The target was an ArnR1-like winged helix-turn-helix domain-containing protein from Archaea.

Target sequence: MDEGFILANKFRRVIFDELVSGETDIKRIWKKNRMIPRVAQRIIDEFISGGIVEKKGNTYVFTEEGKKLVETIGK

Starting nanobody, numbered sequentially along the chain: QLQLVESGGGLVQAGGSLRLSCTASGSFDEAGWFRQGPGKEREFVASISRDGGSTYYVDSVKGRFTISRDNAKNTLYLQMNSLKSEDTAVYYCAAIELNDPDMYYHWGKGTRVTVSS

Structure prediction before any mutation:
């Protein structure tokens, strides 16, 4: 998954930034950011399928590839 | 660009019912209703998938509100039963245009619902 894919879409950026901040609960993310829940889930699913996020129980966290991407976008 | 027009708002007594409609200028994917009460932030109410098979409701409206859609008419509905004064708000529909990979939301201008006691 490349940084351009994330940076080109407002909702992708919102979810990515929430995960960077340490938030792991998708319900808190879409509620705080006034998102339609299924749209938030589709974006999380894109991040999982792109290999940058993984589901651990009821939480979502960055993979090792995702952590590298965080450093790239953060620069 | 997708345009959305809400209708069906009005004044209703507590315990009453009201049905909101949102007519879109074209086909839409994920859609939902939000509301903004007096002095409050806009909040999520309900959402529905493209095929109507998945719905979600905020806890305060579960069992009282039903979201539905008629794709042949490009229309989203919200059936509101057992209305309470706290349901007083401007109701907005929101939808993603069908096949939009950027998932950009389009918003209606809102319809006002007032619940009197």
């Amino acid at each position: 998954m490349d940084e351009g894919f994330i940076l080109a879409n407002k909702f992708r950026r919102v979810i990515f930034d929430e995960l960077v901040s340490g938030e792991t609960d998708i319900k808190r993310i879409w509620k705080k950011n006034r998102m339609i829940p299924r749209v938030a889930q589709r974006i999380i699913d894109e991040f999982i399928s792109g290999g940058i996020v993984e589901k651990k129980g009821n939480t979502y966290v960055f993979t090792e590839e995702g952590k590298k991407l965080v450093e790239t976008i953060g620069k | 660009q997708l345009q959305l027009v809400e209708s069906g708002g009005g004044l209703v007594q507590a315990g009453g019912s009201l049905r909101l409609s949102c007519t879109a200028s074209g086909s839409f994917d994920e859609a939902g209703w939000f509301r903004q009460g007096p002095g409050k932030e806009r909040e999520f109410v309900a959402s529905i998938s493209r095929d109507g098979g998945s719905t979600y409701y905020v806890d305060s409206v579960k069992g009282r509100f039903t979201i539905s859609r008629d794709n042949a008419k490009n229309t989203l509905y919200l059936q509101m039963n057992s209305l309470k004064s706290e349901d007083t708000a401007v109701y907005y529909c929101a939808a993603i245009e069908l096949n939009d990979p950027d998932m950009y939301y389009h918003w209606g201008k809102g319809t006002r619902v007032t619940v009197s006691s």

All structures and outcomes below were predicted computationally, and none was tested by experiment.

## Step 1: Ile96Pro

Ile96Pro replaced a residue in the binder's CDR3 loop that packed against target Val39. Predicted affinity fell, and the starting design remained the reference, the best design so far. The variant could not be placed confidently on the target, perhaps because proline removed hydrophobic packing and constrained the loop's backbone.

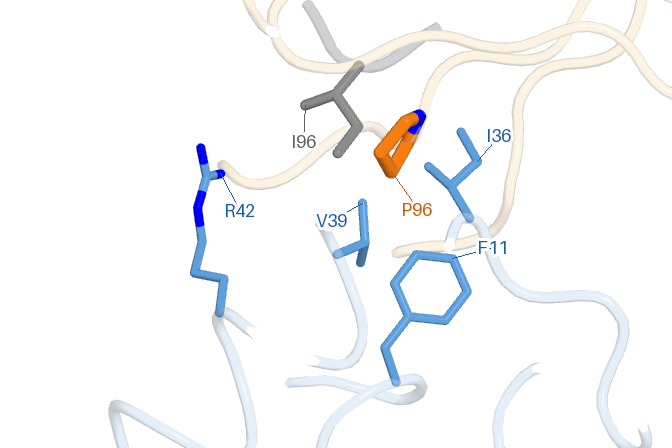
Ile96Pro is shown with the old side chain in gray, the new one in orange, and target Phe11, Ile36, Val39 and Arg42 in blue. Only one of the repeated predictions is pictured each time, with dashes for its possible hydrogen bonds; the description keeps to bonds found in a majority of the models.

## Step 2: Ser47Arg

Ser47Arg altered a serine at the edge of CDR2 that only grazed target Ile36 and Pro37. The variant ranked worse and was discarded. No reliable binding mode emerged. Arginine was probably too long for this site, and its charge may have been unwelcome near target Arg38.

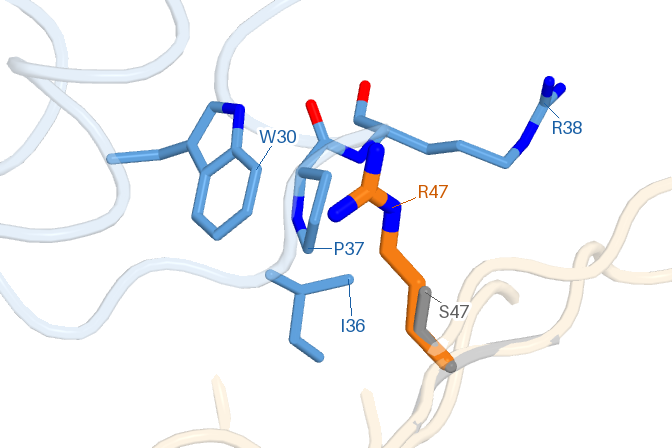
Ser47Arg is overlaid on the reference pose beside target Trp30, Ile36, Pro37 and Arg38.

## Step 3: Glu30Trp

In CDR1, Glu30Trp replaced a glutamate that lay against target Arg38 and Val39 and formed a salt bridge with that arginine. The predicted effect was negative. The resulting complex was uncertain, plausibly because a bulky, neutral ring could not replace the charge pairing.

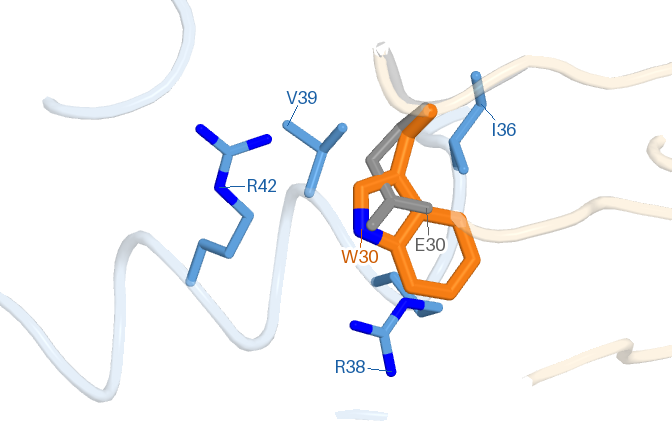
Glu30Trp is superimposed on the reference pose with target Ile36, Arg38, Val39 and Arg42.

## Step 4: Ser54Thr

Ser54Thr added a methyl group to a CDR2 residue resting on target Arg38. Predicted affinity was essentially unchanged, and the reference was kept. Threonine preserved the contact, while binder Glu41 gained packing against target Arg34. Either small hydroxyl side chain appeared adequate here.

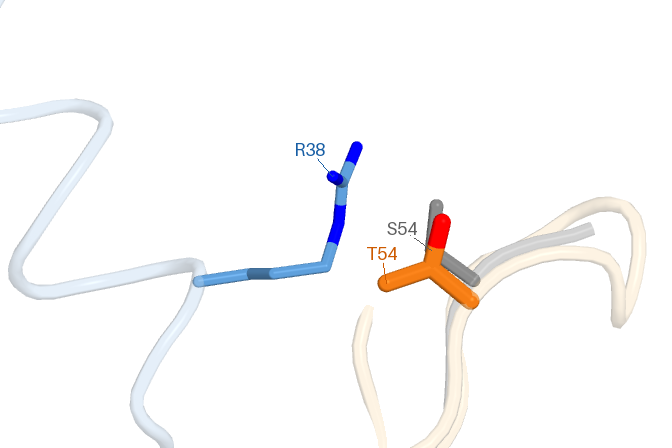
Ser54Thr is shown next to target Arg38.

## Step 5: Glu30Tyr

Glu30Tyr exchanged the binder's salt-bridge partner for target Arg38 for a phenolic side chain. This substitution was predicted to diminish binding. As with tryptophan, no dependable pose was found, suggesting that the site favored a negative charge, a slimmer side chain, or both.

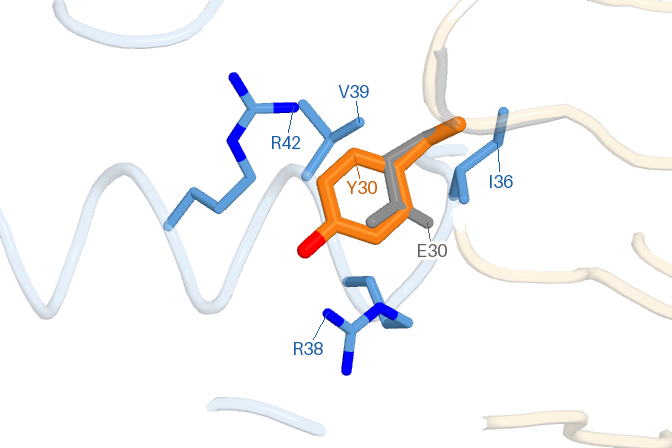
Glu30Tyr is laid onto the reference pose near target Ile36, Arg38, Val39 and Arg42.

## Step 6: Tyr105Asn

Tyr105Asn replaced a CDR3 tyrosine that contacted target Phe11, Ile36 and Val39 and hydrogen-bonded to the Ile36 backbone. Predicted affinity rose sharply, and the variant became the reference.

Asparagine retained only the Phe11 contact, and binder Tyr56 lost its packing on target Pro37, so the contacts did not explain the gain. One possibility was that the smaller residue let the loop settle more easily against the target.

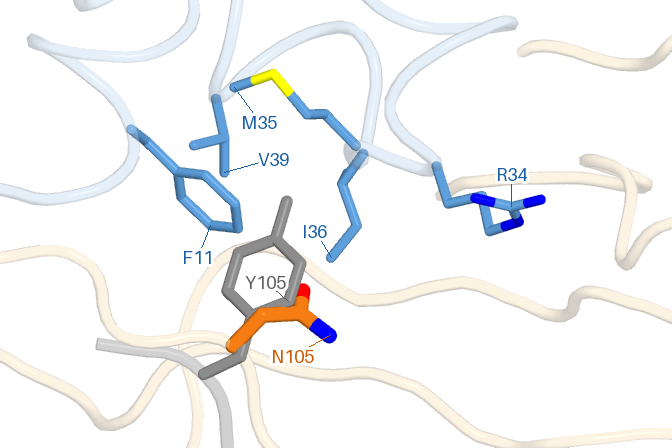
Tyr105Asn is shown among target Phe11, Arg34, Met35, Ile36 and Val39.

## Step 7: Pro101Trp

Pro101Trp changed a CDR3 proline whose backbone hydrogen-bonded to target Arg12. The variant ranked far worse than the new reference. Its placement on the target was unresolved, and the large indole may have crowded the interface or reshaped the loop.

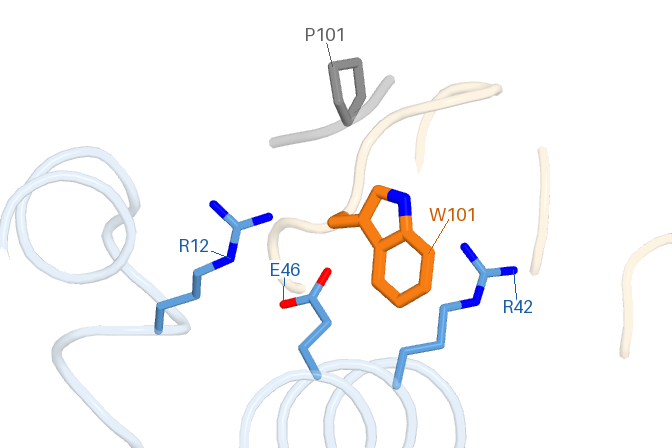
Pro101Trp is overlaid on the reference pose with target Arg12, Arg42 and Glu46.

## Step 8: Tyr104Asp

Tyr104Asp replaced a CDR3 tyrosine that had no consistent contact with the target. The predicted effect was positive, and the substitution was carried forward alongside Tyr105Asn.

Asp104 packed against target Lys10 and formed a salt bridge with it, a likely source of the gain. The surrounding interface also shifted. Binder Tyr56 regained target Pro37, binder Leu98 met target Arg42, and binder Met103 exchanged target Val39 for Phe11. The salt bridge from binder Asp29 to target Arg42 disappeared, as did the backbone hydrogen bond from binder Asp102 to target Asn9.

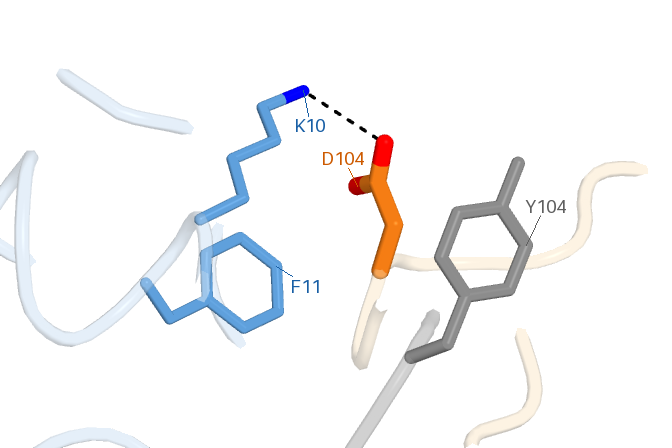
Tyr104Asp is shown beside target Lys10 and Phe11.

## Step 9: Gly32Phe

Gly32Phe placed a ring just after CDR1, where glycine had made only marginal contact with target Ile36. Predicted affinity fell steeply. No convincing complex was obtained, possibly because the absence of a side chain had been what allowed Ile36 to approach.

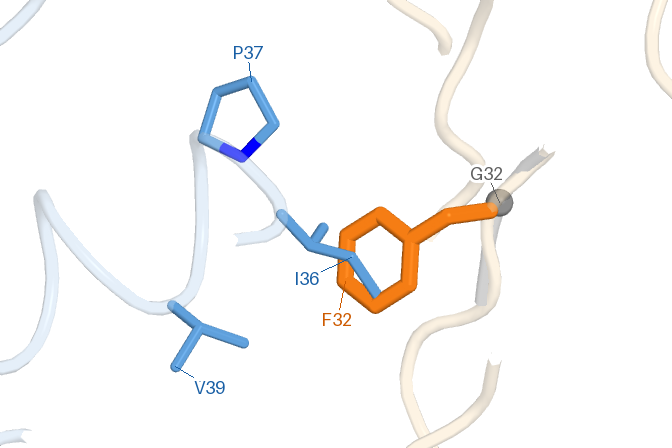
Gly32Phe is superimposed on the reference pose near target Ile36, Pro37 and Val39.

## Step 10: Asp104Ala

Asp104Ala removed the binder carboxylate paired with target Lys10. The predicted effect was strongly negative, so aspartate stayed.

Alanine made no lasting target contact, and much of the earlier rearrangement reversed: binder Tyr56, Leu98 and Met103 lost target Pro37, Arg42 and Phe11, respectively. Met103 instead met target Val39 and Ile43, and binder Asp29 again paired with target Arg42. Since both tyrosine and alanine ranked below aspartate, its advantage probably came from engaging Lys10 and not simply from being small.

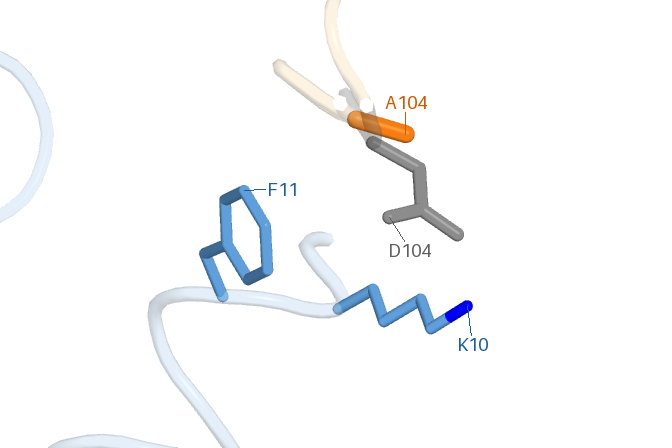
Asp104Ala is shown with target Lys10 and Phe11.

## Step 11: Pro101Ala

Pro101Ala altered a proline that, in the current reference, only brushed target Ala8 and Asn9. The ranking held level, and proline was retained. Alanine made the same faint contacts, which suggested that the earlier penalty for tryptophan came from its bulk more than from the loss of proline.

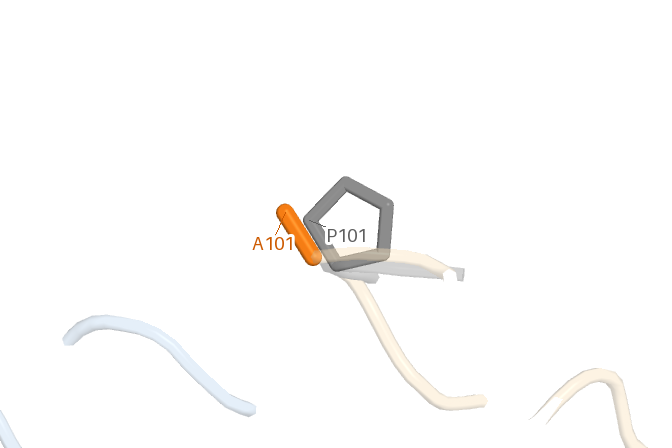
Pro101Ala is shown with no target residue near enough to draw.

## Step 12: Gly32His

Gly32His introduced a polar ring at the glycine lying at the fringe of target Ile36. It was predicted to diminish binding greatly. Like phenylalanine, histidine left the pose undetermined. The shared result for rings of different polarity pointed to a lack of space, although smaller side chains were not tried.

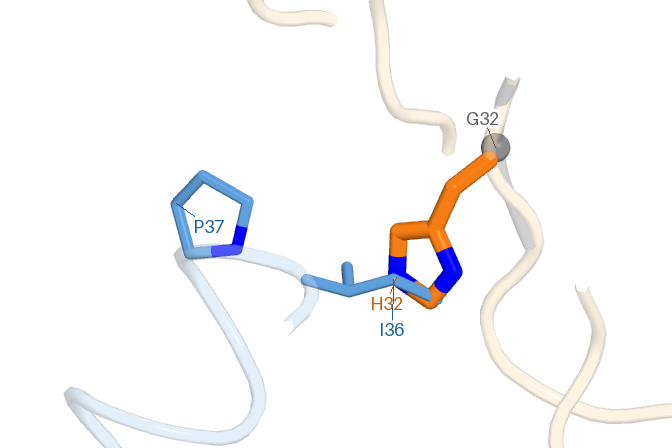
Gly32His is laid onto the reference pose beside target Ile36 and Pro37.

## Step 13: Asp102Asn

Asp102Asn neutralized a CDR3 residue that no longer contacted the target consistently. Predicted affinity stayed about the same, and the substitution was not adopted. Asparagine was likewise unengaged, although binder Arg42 gained packing against target Arg34. Charge at position 102 seemed to matter little without a partner.

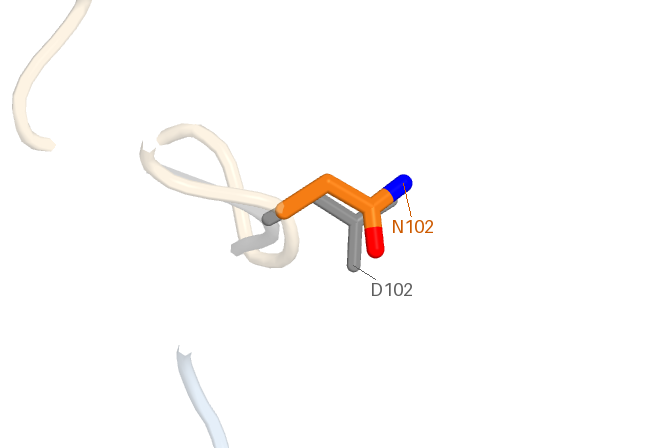
Asp102Asn is shown without target residues, none being within drawing range.

## Step 14: Asn105Asp

Asn105Asp put a charge on a binder residue that rested on target Phe11 and by now also hydrogen-bonded to the backbone of target Arg34. The variant ranked far worse.

Aspartate kept the Phe11 contact and formed a salt bridge with target Lys10, but the hydrogen bond was lost. Packing of binder Asp104 on Lys10 and of binder Trp107 on Arg34 also disappeared. Unlike asparagine, a charged aspartate side chain cannot donate a hydrogen bond to a backbone carbonyl, and it may also have competed with Asp104 for the lysine.

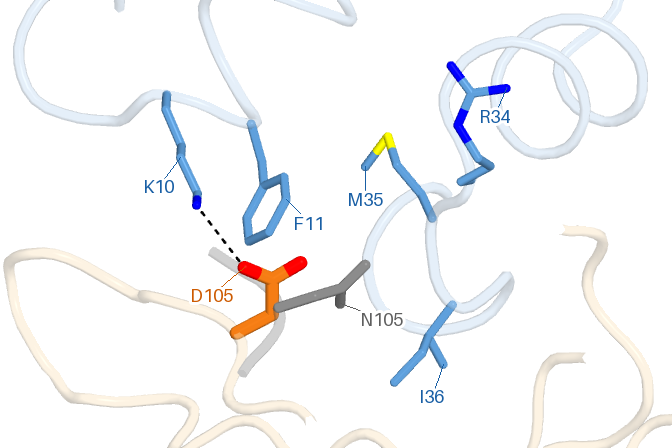
Asn105Asp is shown among target Lys10, Phe11, Arg34, Met35 and Ile36.

## Step 15: Ala31Trp

Ala31Trp enlarged a CDR1 residue in slight contact with target Ile36. Predicted affinity fell. Tryptophan itself still only skimmed Ile36, while binder Phe44 gained packing on that residue, binder Ser54 hydrogen-bonded to target Arg38, and binder Leu98 reached target Val39. These additions did not account for the decline, which may have reflected strain within the nanobody.

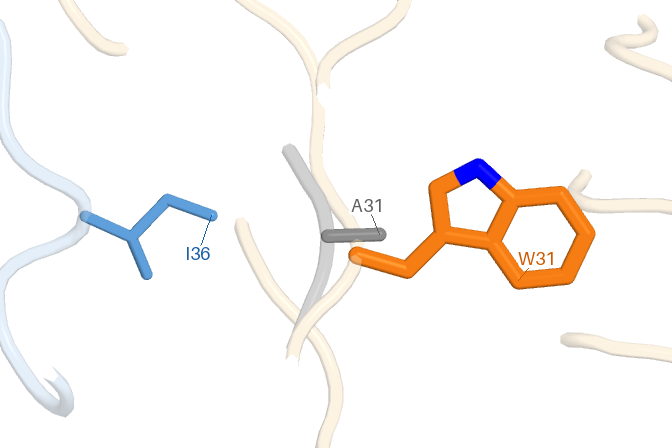
Ala31Trp is shown next to target Ile36.

## Step 16: Tyr56Trp

Just beyond CDR2, Tyr56Trp replaced a tyrosine lying against target Trp30 and Pro37. The predicted effect was negative. Tryptophan kept the same partners, and binder Arg42 gained contact with target Arg34, so the contacts offered no clear cause. The larger ring may have fitted less comfortably.

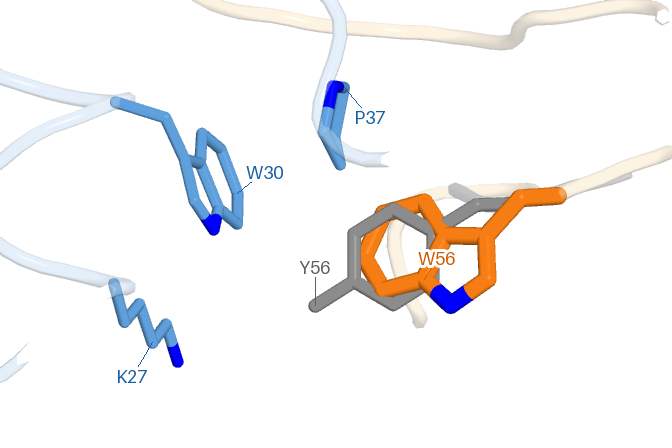
Tyr56Trp is shown with target Lys27, Trp30 and Pro37.

## Step 17: Tyr56Pro

Tyr56Pro removed the same aromatic ring from its place against target Trp30 and Pro37. The variant ranked about level with the reference and was not carried forward. Proline had no persistent target contact, and binder Arg42 again met target Arg34. Packing from position 56 therefore appeared dispensable, even though extra bulk there seemed to carry a cost.

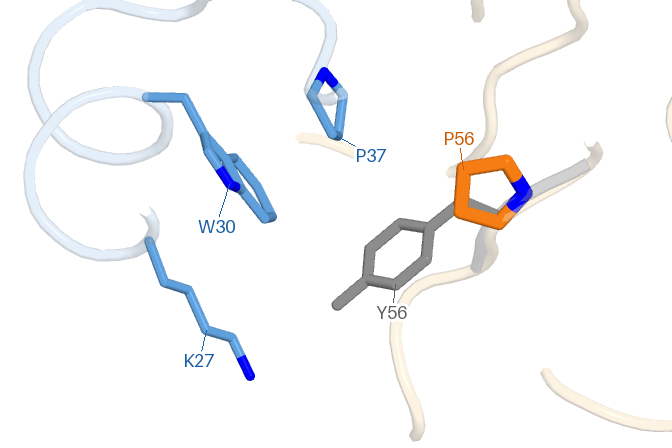
Tyr56Pro is shown near target Lys27, Trp30 and Pro37.

## Final design

The best design combined Tyr104Asp and Tyr105Asn. It ranked far better than the starting nanobody, and its interface was predicted with moderate confidence.

Final sequence: QLQLVESGGGLVQAGGSLRLSCTASGSFDEAGWFRQGPGKEREFVASISRDGGSTYYVDSVKGRFTISRDNAKNTLYLQMNSLKSEDTAVYYCAAIELNDPDMDNHWGKGTRVTVSS

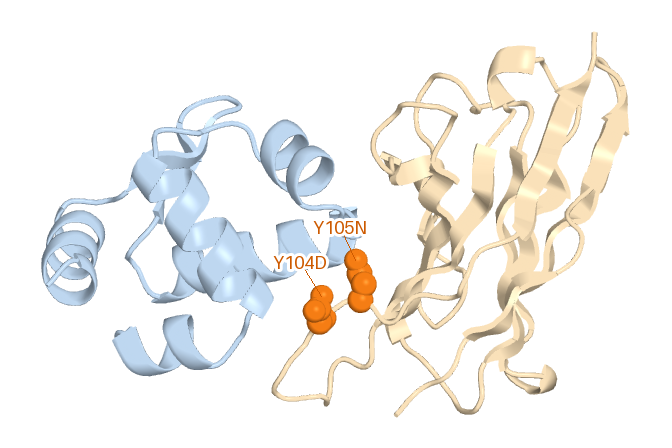
The final complex is shown with the target in pale blue, the binder in pale orange, and the side chains from Tyr104Asp and Tyr105Asn as orange spheres.

## What the predictions favored

The predictions favored acidic side chains placed against particular basic residues of the target: binder Asp104 at Lys10 and binder Glu30 at Arg38. Negative charge was not useful everywhere, being optional at position 102 and strongly disfavored at 105. Position 105 did best with asparagine, a compact, neutral hydrogen-bond donor that reached target Phe11 and the Arg34 backbone.

Hydrophobic packing surrounded these polar contacts. Binder Ile96 and Met103 met target Phe11, binder Phe34 lay against target Arg34 and Ile36, and binder Phe44 covered target Trp30 and Pro37. Binder Trp107 and Leu98 rested on target Arg34 and Arg42, respectively. Of these binder positions only 96 was varied, so the others were supported by modelled contacts alone, as was the salt bridge from binder Glu41 to target Arg34.

The binder tolerated threonine at 54, proline at 56 and alanine at 101. The predictions favored keeping glycine at 32 and avoiding proline at 96, arginine at 47, tryptophan at 31, 56 or 101, and aromatic rings at 30 or 32.